A minibinder against a regulator of ribonuclease activity B domain

The target is a regulator of ribonuclease activity B domain-containing protein from Xanthomonadaceae, and the sequence here may cover just one domain of it. The site combines a helical face near the N-terminus with a strand near the C-terminus. The binder is a 68-residue miniprotein. All structures and binding effects described here come from computational prediction rather than experiment.

Target sequence: MITKEMMQAFFSDTRQKNIEAGESWSIDEVCRWSYFFVDEDGEALLPVAQHMESLGYTVVGITEPDGEEDPFFYLQVDKLEQHTPESLQARVEALYAIAEQFEIADYDGMNVVAA

Starting binder: NNGRYVAVAIQKDGSVWLRPLDPDAPGFEERLRRIIEKNLALGALVMVIDYDEKTKELDSIYFSPDDQ

Predicted structure:
């Protein structure tokens, strides 16, 4: 479980890197958040996709494994939303619980970019 | 797993990836190495964050594609 302190560091570092790169977006505003679920069986991800869509996420798709070293299919779901370190931590807890509920291999991580 | 280790990859296109890792999981060290190597090969800056809940200390290690 990612701790609150680690989430605060993530937000702080992203703000700093955006400034250094001259990016105009801020992680503290509405952003495009992408969340990734993984399993070695792509069909196992379909019920998760339906569940996430019912919760208001946009299902982007399921990506096939890339080579022998990564046997996982990746389900990407997106949502335009704002997070604080605390709300993102709570989101991650809920996403791990969904992965456990549907008995897929894992919740793998997330991506953030300008809305 | 408390998410004590986190891999962050800052991509060339400006997007930022965050992956929680479990240091107690089987194959943790090899999984971490593969994540670092793959993202460096794509030109991303990789940062690994280690957080100790008892001491409240954060440690970060940076990997740059230019130095690898």
């Amino acid at each position: 479980m990612i701790t609150k302190e680690m989430m605060q560091a993530f937000f702080s570092d992203t703000r700093q890197k955006n400034i250094e790169a001259g990016e105009s977006w801020s992680i503290d505003e509405v952003c495009r958040w992408s969340y990734f679920f993984v399993d070695e069986d792509g069909e196992a991800l379909l019920p998760v996709a339906q569940h996430m869509e019912s919760l208001g996420y946009t299902v982007v798709g399921i990506t096939e494994p890339d080579g022998e070293e990564d046997p996982f299919f990746y389900l990407q779901v997106d949502k335009l939303e704002q997070h604080t370190p605390e709300s993102l931590q709570a989101r991650v807890e809920a996403l791990y619980a969904i992965a456990e509920q549907f008995e897929i291999a894992d919740y793998d991580g997330m991506n953030v970019v300008a809305a | 797993n408390n998410g004590r280790y986190v891999a962050v990859a800052i991509q060339k296109d400006g997007s930022v990836w965050l992956r929680p890792l479990d240091p107690d999981a089987p194959g943790f060290e090899e999984r971490l190495r593969r994540i670092i190597e793959k993202n460096l090969a794509l030109g991303a800056l990789v940062m690994v964050i280690d957080y100790d809940e008892k001491t409240k200390e954060l440690d970060s290690i940076y990997f740059s594609p230019d130095d690898q």

In the starting model, the binder's second strand pairs with the target strand through backbone hydrogen bonds, from binder Val16 to target Val112 and from binder Leu18 to target Met110. Nonpolar side chains on the binder's strands cover target Ile2, Met6 and Phe10 and reach along the helix to Asp13 and Lys17. Binder Arg19 and Arg31 form salt bridges with target Asp108. Each variant is made from the current lead, the best design so far, and compared with it.

R34K, in the binder's helix, leaves predicted binding about the same. The arginine lies against target Glu69 and hydrogen bonds to its backbone, whereas the lysine forms a salt bridge with that glutamate. Either positive side chain appears to suit this acidic loop. The starting design remains the current lead.

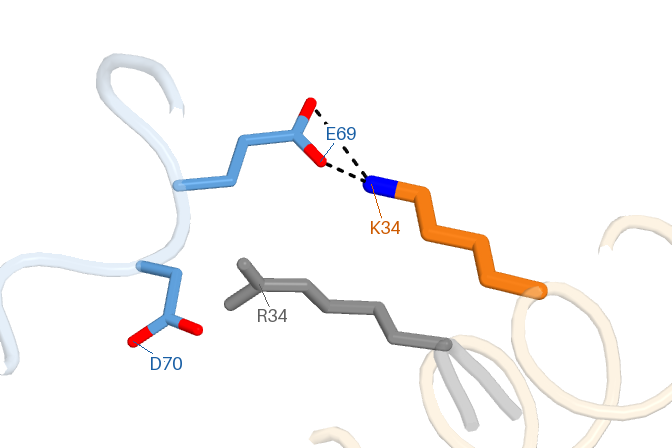
R34K beside target Glu69 and Asp70, with the old side chain in gray, the new one in orange and target residues in blue. In every panel, a dashed line is a polar contact in that particular model; the text counts only contacts that most of the models share.

V6A, in the first strand, is predicted to strengthen binding. Valine rests against target Ile2 and Met6, which alanine only grazes. Meanwhile, binder Arg4 gains contact with target Met6, binder Trp17 with target Met110, and binder Leu18 with target Met7, although a backbone hydrogen bond between binder Asn2 and target Met1 disappears. Trimming a branched side chain may let its neighbors settle closer to the target. V6A is carried forward.

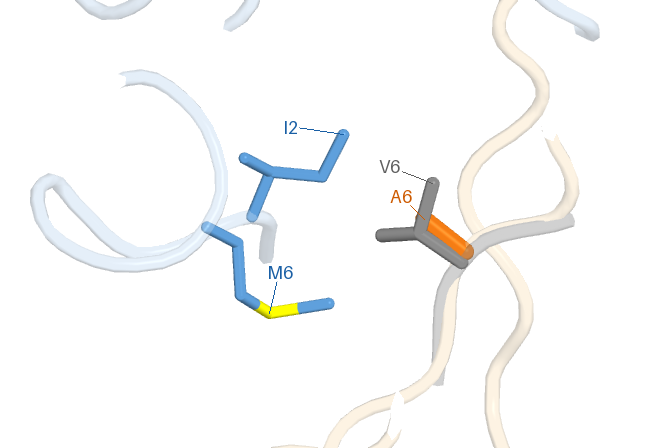
V6A beside target Ile2 and Met6.

I10Y, farther along the same strand, ranks far higher. Isoleucine touches only target Lys17, while tyrosine lies along Asp13, Thr14 and Lys17 and hydrogen bonds to Asp13. Binder Tyr62 also engages target Asp13, and binder Ser15 gains a hydrogen bond to target Asn111. Tyrosine plausibly suits this polar stretch of helix because its ring covers the carbon portions of the side chains while its hydroxyl can meet their polar groups. The current lead now carries V6A+I10Y.

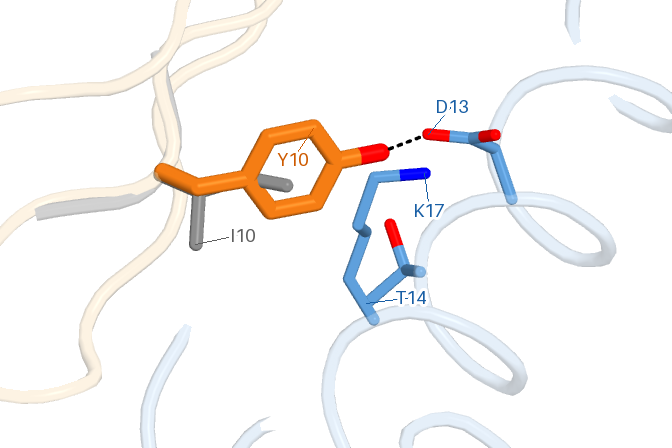
I10Y with target Asp13, Thr14 and Lys17.

With P20F, in the second strand, binding is predicted to weaken. Proline contacts target Ile2, and phenylalanine extends this to Met6, Met7, Val92 and Met110. However, binder Leu18 loses its hold on target Ile2 and Met7. The ring may displace a well-seated neighbor, and removing proline may also loosen the backbone, so a wider reach need not mean a better fit. Pro20 stays.

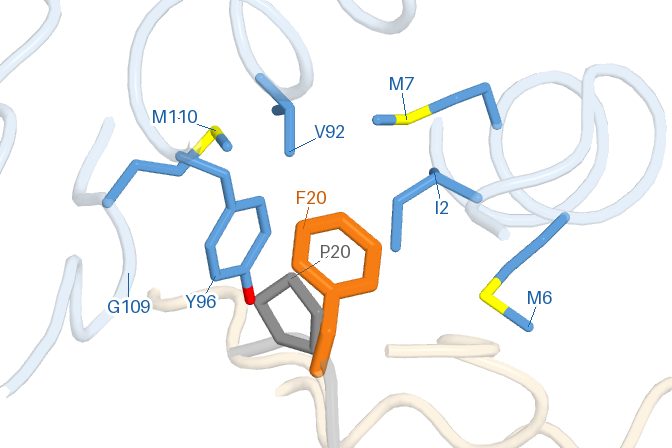
P20F among target residues including Ile2, Met6, Met7, Val92 and Met110.

V16T, also in the second strand, makes little difference to the ranking. Threonine keeps the backbone hydrogen bond to target Val112 and the contact with Phe10, while touching Thr14 in place of Trp25. The two side chains have nearly the same branched shape, which probably explains why a hydroxyl is tolerated. The current lead keeps valine.

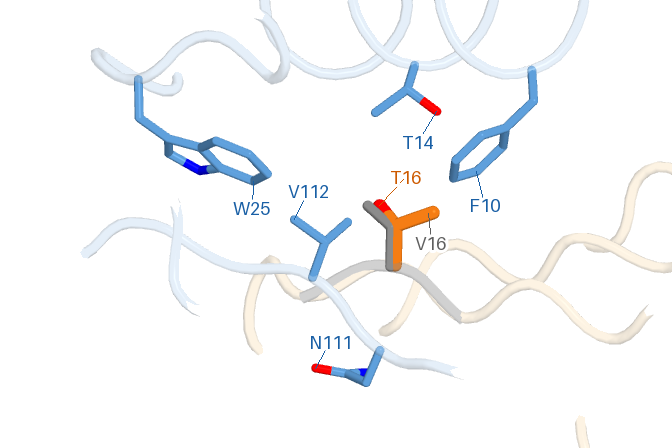
V16T with target Phe10, Thr14, Trp25, Asn111 and Val112.

Next door, W17S ranks about level with the current lead. Tryptophan spreads over target Phe36, Met110 and Asn111, whereas serine scarcely reaches the latter two, and binder Ser15 loses its hydrogen bond to target Asn111. The contacts do not explain why removing so large a ring costs so little. The substitution is not kept.

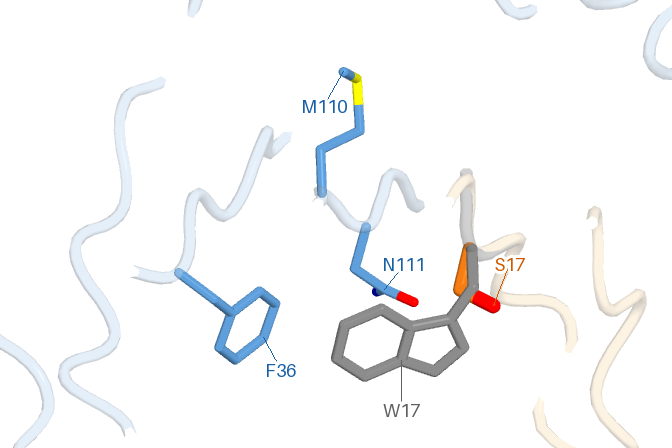
W17S beside target Phe36, Met110 and Asn111.

E53Q, in the loop after the third strand, has no clear effect on predicted binding. Glutamate rests on target Thr3, and the similarly sized but neutral glutamine only brushes it. Neither the charge nor this contact seems to contribute much, and the current lead is unchanged.

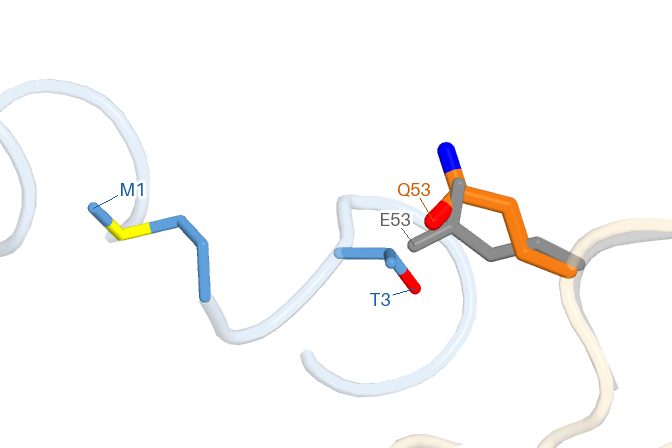
E53Q near target Met1 and Thr3.

R31G+Y62W, which alters the helix and the fourth strand, ranks about the same. Glycine gives up the salt bridge to target Asp108. Tryptophan lies against target Asp13 and Lys17 but lacks the tyrosine's hydrogen bond to Asp13, and binder Tyr10 also loses its contacts with that aspartate. These interactions may be dispensable, or gains and losses may cancel. Neither substitution is carried forward.

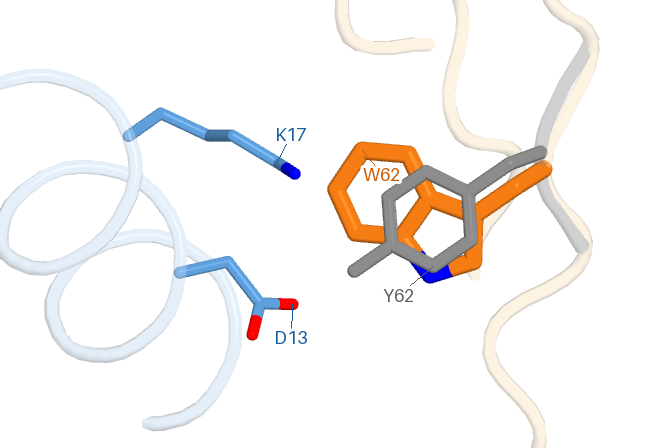
Y62W with target Asp13 and Lys17.

Y10T, in the first strand, is predicted to weaken binding. The short threonine retains contact with target Lys17 but no longer reaches Asp13 or Thr14. Elsewhere, binder Val16 parts from target Trp25 and binder Tyr62 stops resting on target Asp13, and new contacts near the target's N-terminus apparently fail to compensate. A hydroxyl alone seems insufficient without the length and surface of the ring. Tyr10 is retained.

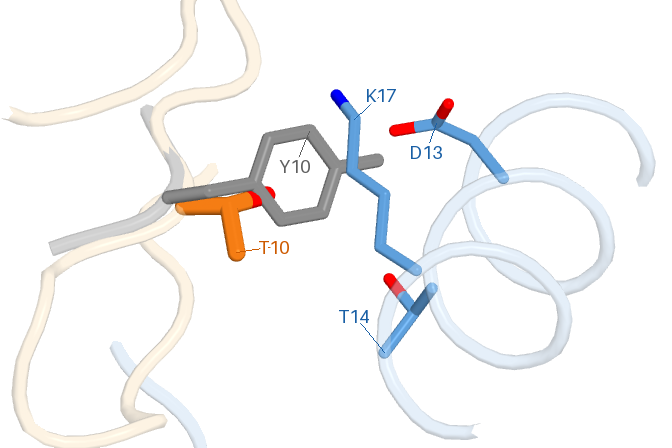
Y10T beside target Asp13, Thr14 and Lys17.

The ranking holds steady with R4K, early in the first strand. Both arginine and lysine lean against target Met6. Since methionine is nonpolar, the contact probably uses the carbon chain that both residues offer. The current lead keeps arginine.

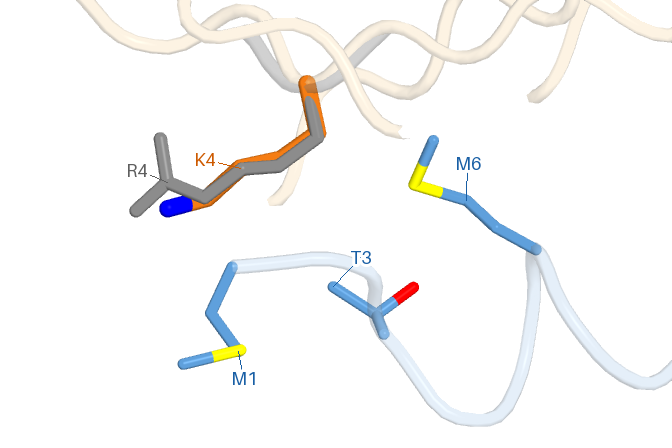
R4K near target Met1, Thr3 and Met6.

L18W, in the second strand, ranks far lower. Leucine sits among target Ile2, Met7, Phe10 and Met110. Tryptophan keeps these partners and the backbone hydrogen bond to Met110, and it also reaches Met6. Contacts shift around it, with new ones at the binder's N-terminus, but binder Trp17 lifts off target Met110 and binder Tyr62 off target Asp13. A likely reading is that the ring is too bulky for this hydrophobic pocket and disturbs how the binder sits. Leu18 stays.

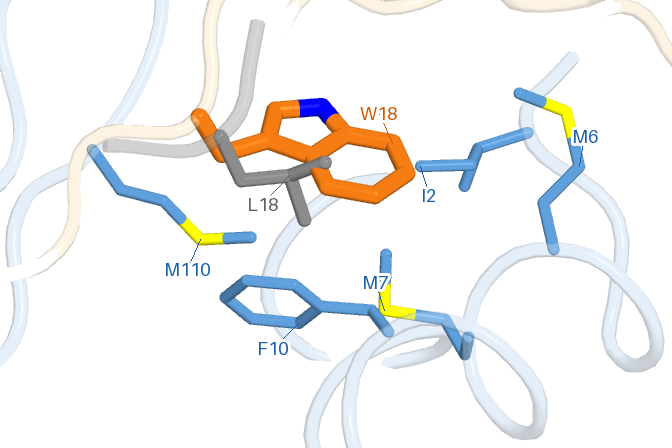
L18W among target Ile2, Met6, Met7, Phe10 and Met110.

Y5H+Y10I, both in the first strand, is predicted to weaken binding greatly. Binder Tyr5 hardly meets target Met6, whereas histidine contacts Met1, Thr3 and Met6 and hydrogen bonds to the Met1 backbone. Isoleucine at binder position 10 makes no lasting contact with the target, and binder Val8 loses target Phe10. The loss of Tyr10 is the likelier cause, given the earlier variants at that position, although the histidine's effect is not isolated. The pair is discarded.

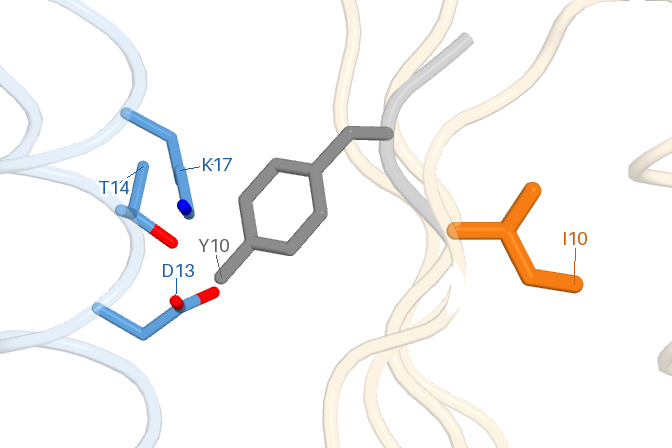
Y10I with target Asp13, Thr14 and Lys17.

S15I, in the second strand, ranks neither clearly higher nor lower. Serine hydrogen bonds to target Asn111 and touches Val113, while isoleucine lies against both without the bond. Binder Tyr5 gains contacts at the target's N-terminus, as binder Val8 loses target Phe10 and binder Tyr10 loses target Asp13. This again suggests that the value of Tyr10 does not rest on Asp13 alone. Serine is kept.

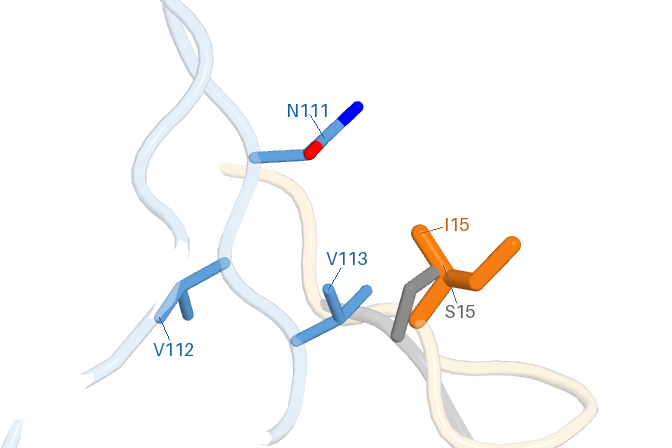
S15I beside target Asn111, Val112 and Val113.

Predicted binding is essentially unchanged by R31Y+I49L, in the helix and third strand. Tyrosine trades the salt bridge to target Asp108 for a glancing contact, and leucine covers target Met6 much as isoleucine does. Both variants that replace binder Arg31 show no clear penalty, perhaps because binder Arg19 also pairs with that aspartate. The current lead stands.

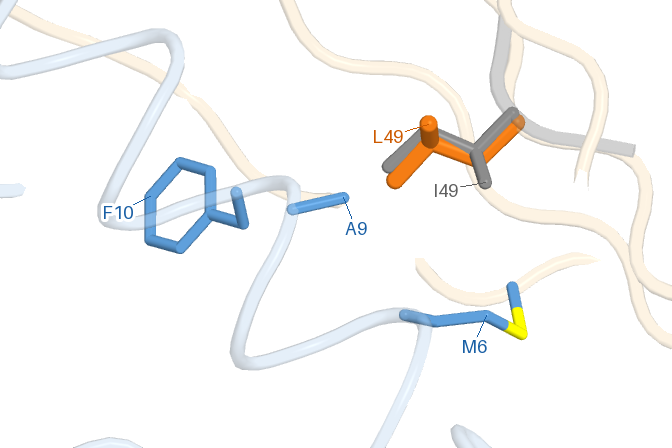
I49L with target Met6, Ala9 and Phe10.

G3L+D50I, in the first and third strands, ranks higher. Neither position makes sustained contact with the target before or after, so direct contacts do not explain the gain. Glycine and aspartate are generally poor strand formers, and their replacements may steady the sheet that presents the binding residues. The credit cannot be divided between them, and both join the current lead.

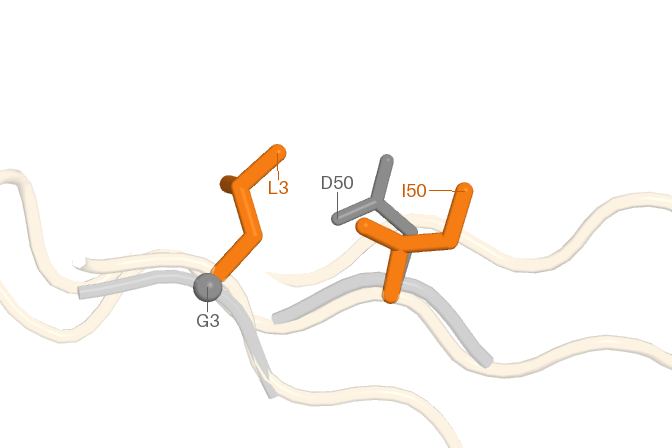
G3L+D50I on the binder, with no target residue close enough to be drawn.

S15R+L18P, both in the second strand, is predicted to weaken binding sharply. Arginine preserves the serine's hydrogen bond to target Asn111 and its contact with Val113. Proline still touches target Phe10 and Met110, but loses Ile2, Met7 and the backbone hydrogen bond to Met110. The binder's helix also loses polar links to target Asp108 and Glu69. Proline has no amide hydrogen for strand pairing, which makes it the probable cause, though neither substitution is tested alone. Neither is kept.

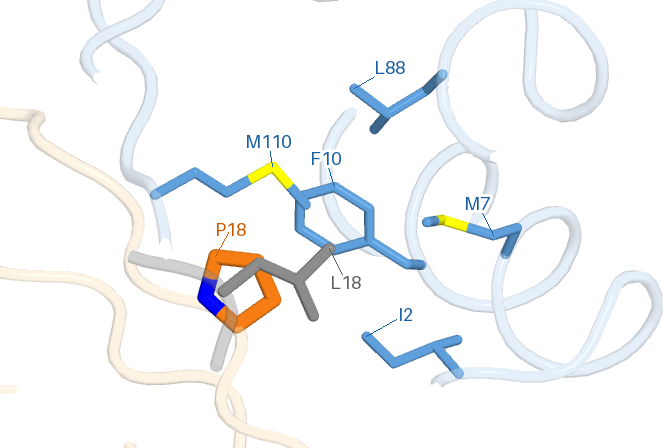
L18P among target Ile2, Met7, Phe10, Leu88 and Met110.

Y10I+Y51F, in the first and third strands, ranks far lower. In the current lead, binder Tyr10 hydrogen bonds to target Asp13 and Thr14, including the Thr14 backbone, whereas isoleucine only touches Lys17. Phenylalanine preserves the contacts of binder Tyr51 with target Thr3, Glu5 and Met6 but cannot hydrogen bond to Glu5. Binder Ser15 and Tyr62 lose hydrogen bonds too. The result fits the other replacements of Tyr10, although Y51F may share the blame. Both tyrosines stay.

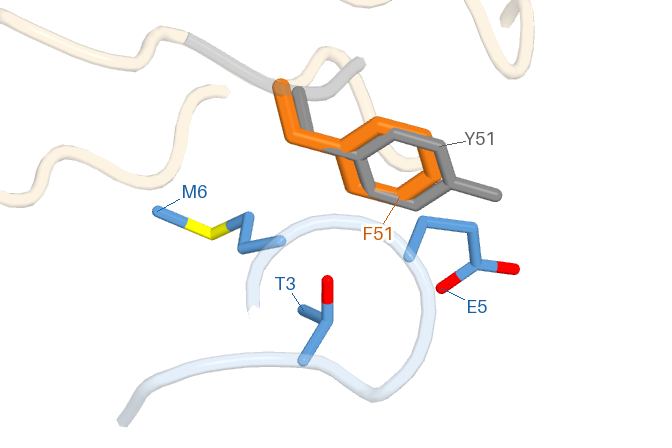
Y51F beside target Thr3, Glu5 and Met6.

The best design overall carries G3L+V6A+I10Y+D50I. It ranks far higher than the starting binder, and its interface is predicted with confidence.

Final binder: NNLRYAAVAYQKDGSVWLRPLDPDAPGFEERLRRIIEKNLALGALVMVIIYDEKTKELDSIYFSPDDQ

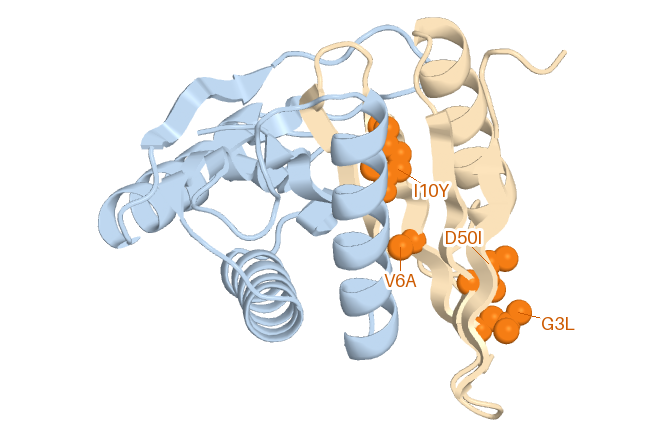
The final complex, with the target in pale blue, the binder in pale orange and the side chains that differ from the start as orange spheres.

Against this target, the predictions favor a binder that pairs a strand with target Met110 and Val112 while laying its sheet over the N-terminal helix. Binder positions 16 and 18 supply that pairing. Position 16 accepts a small branched side chain, either valine or threonine, and position 18 does best with a medium-sized hydrophobic one, leucine, among target Ile2, Met7, Phe10 and Met110. At binder position 10, tyrosine is preferred to isoleucine or threonine, apparently because it spans target Asp13, Thr14 and Lys17 and offers a hydrogen-bonding tip.

The predictions also favor a small alanine at binder position 6, proline over phenylalanine at 20, and leucine at 3 together with isoleucine at 50, away from direct contact. The substitutions tried at binder positions 4, 17, 31, 34, 49, 53 and 62, along with S15I, appear tolerated but bring no clear gain. The changes to avoid, as modelled, are large aromatic rings at 18 or 20, proline at the strand-pairing position 18, and shorter side chains in place of Tyr10.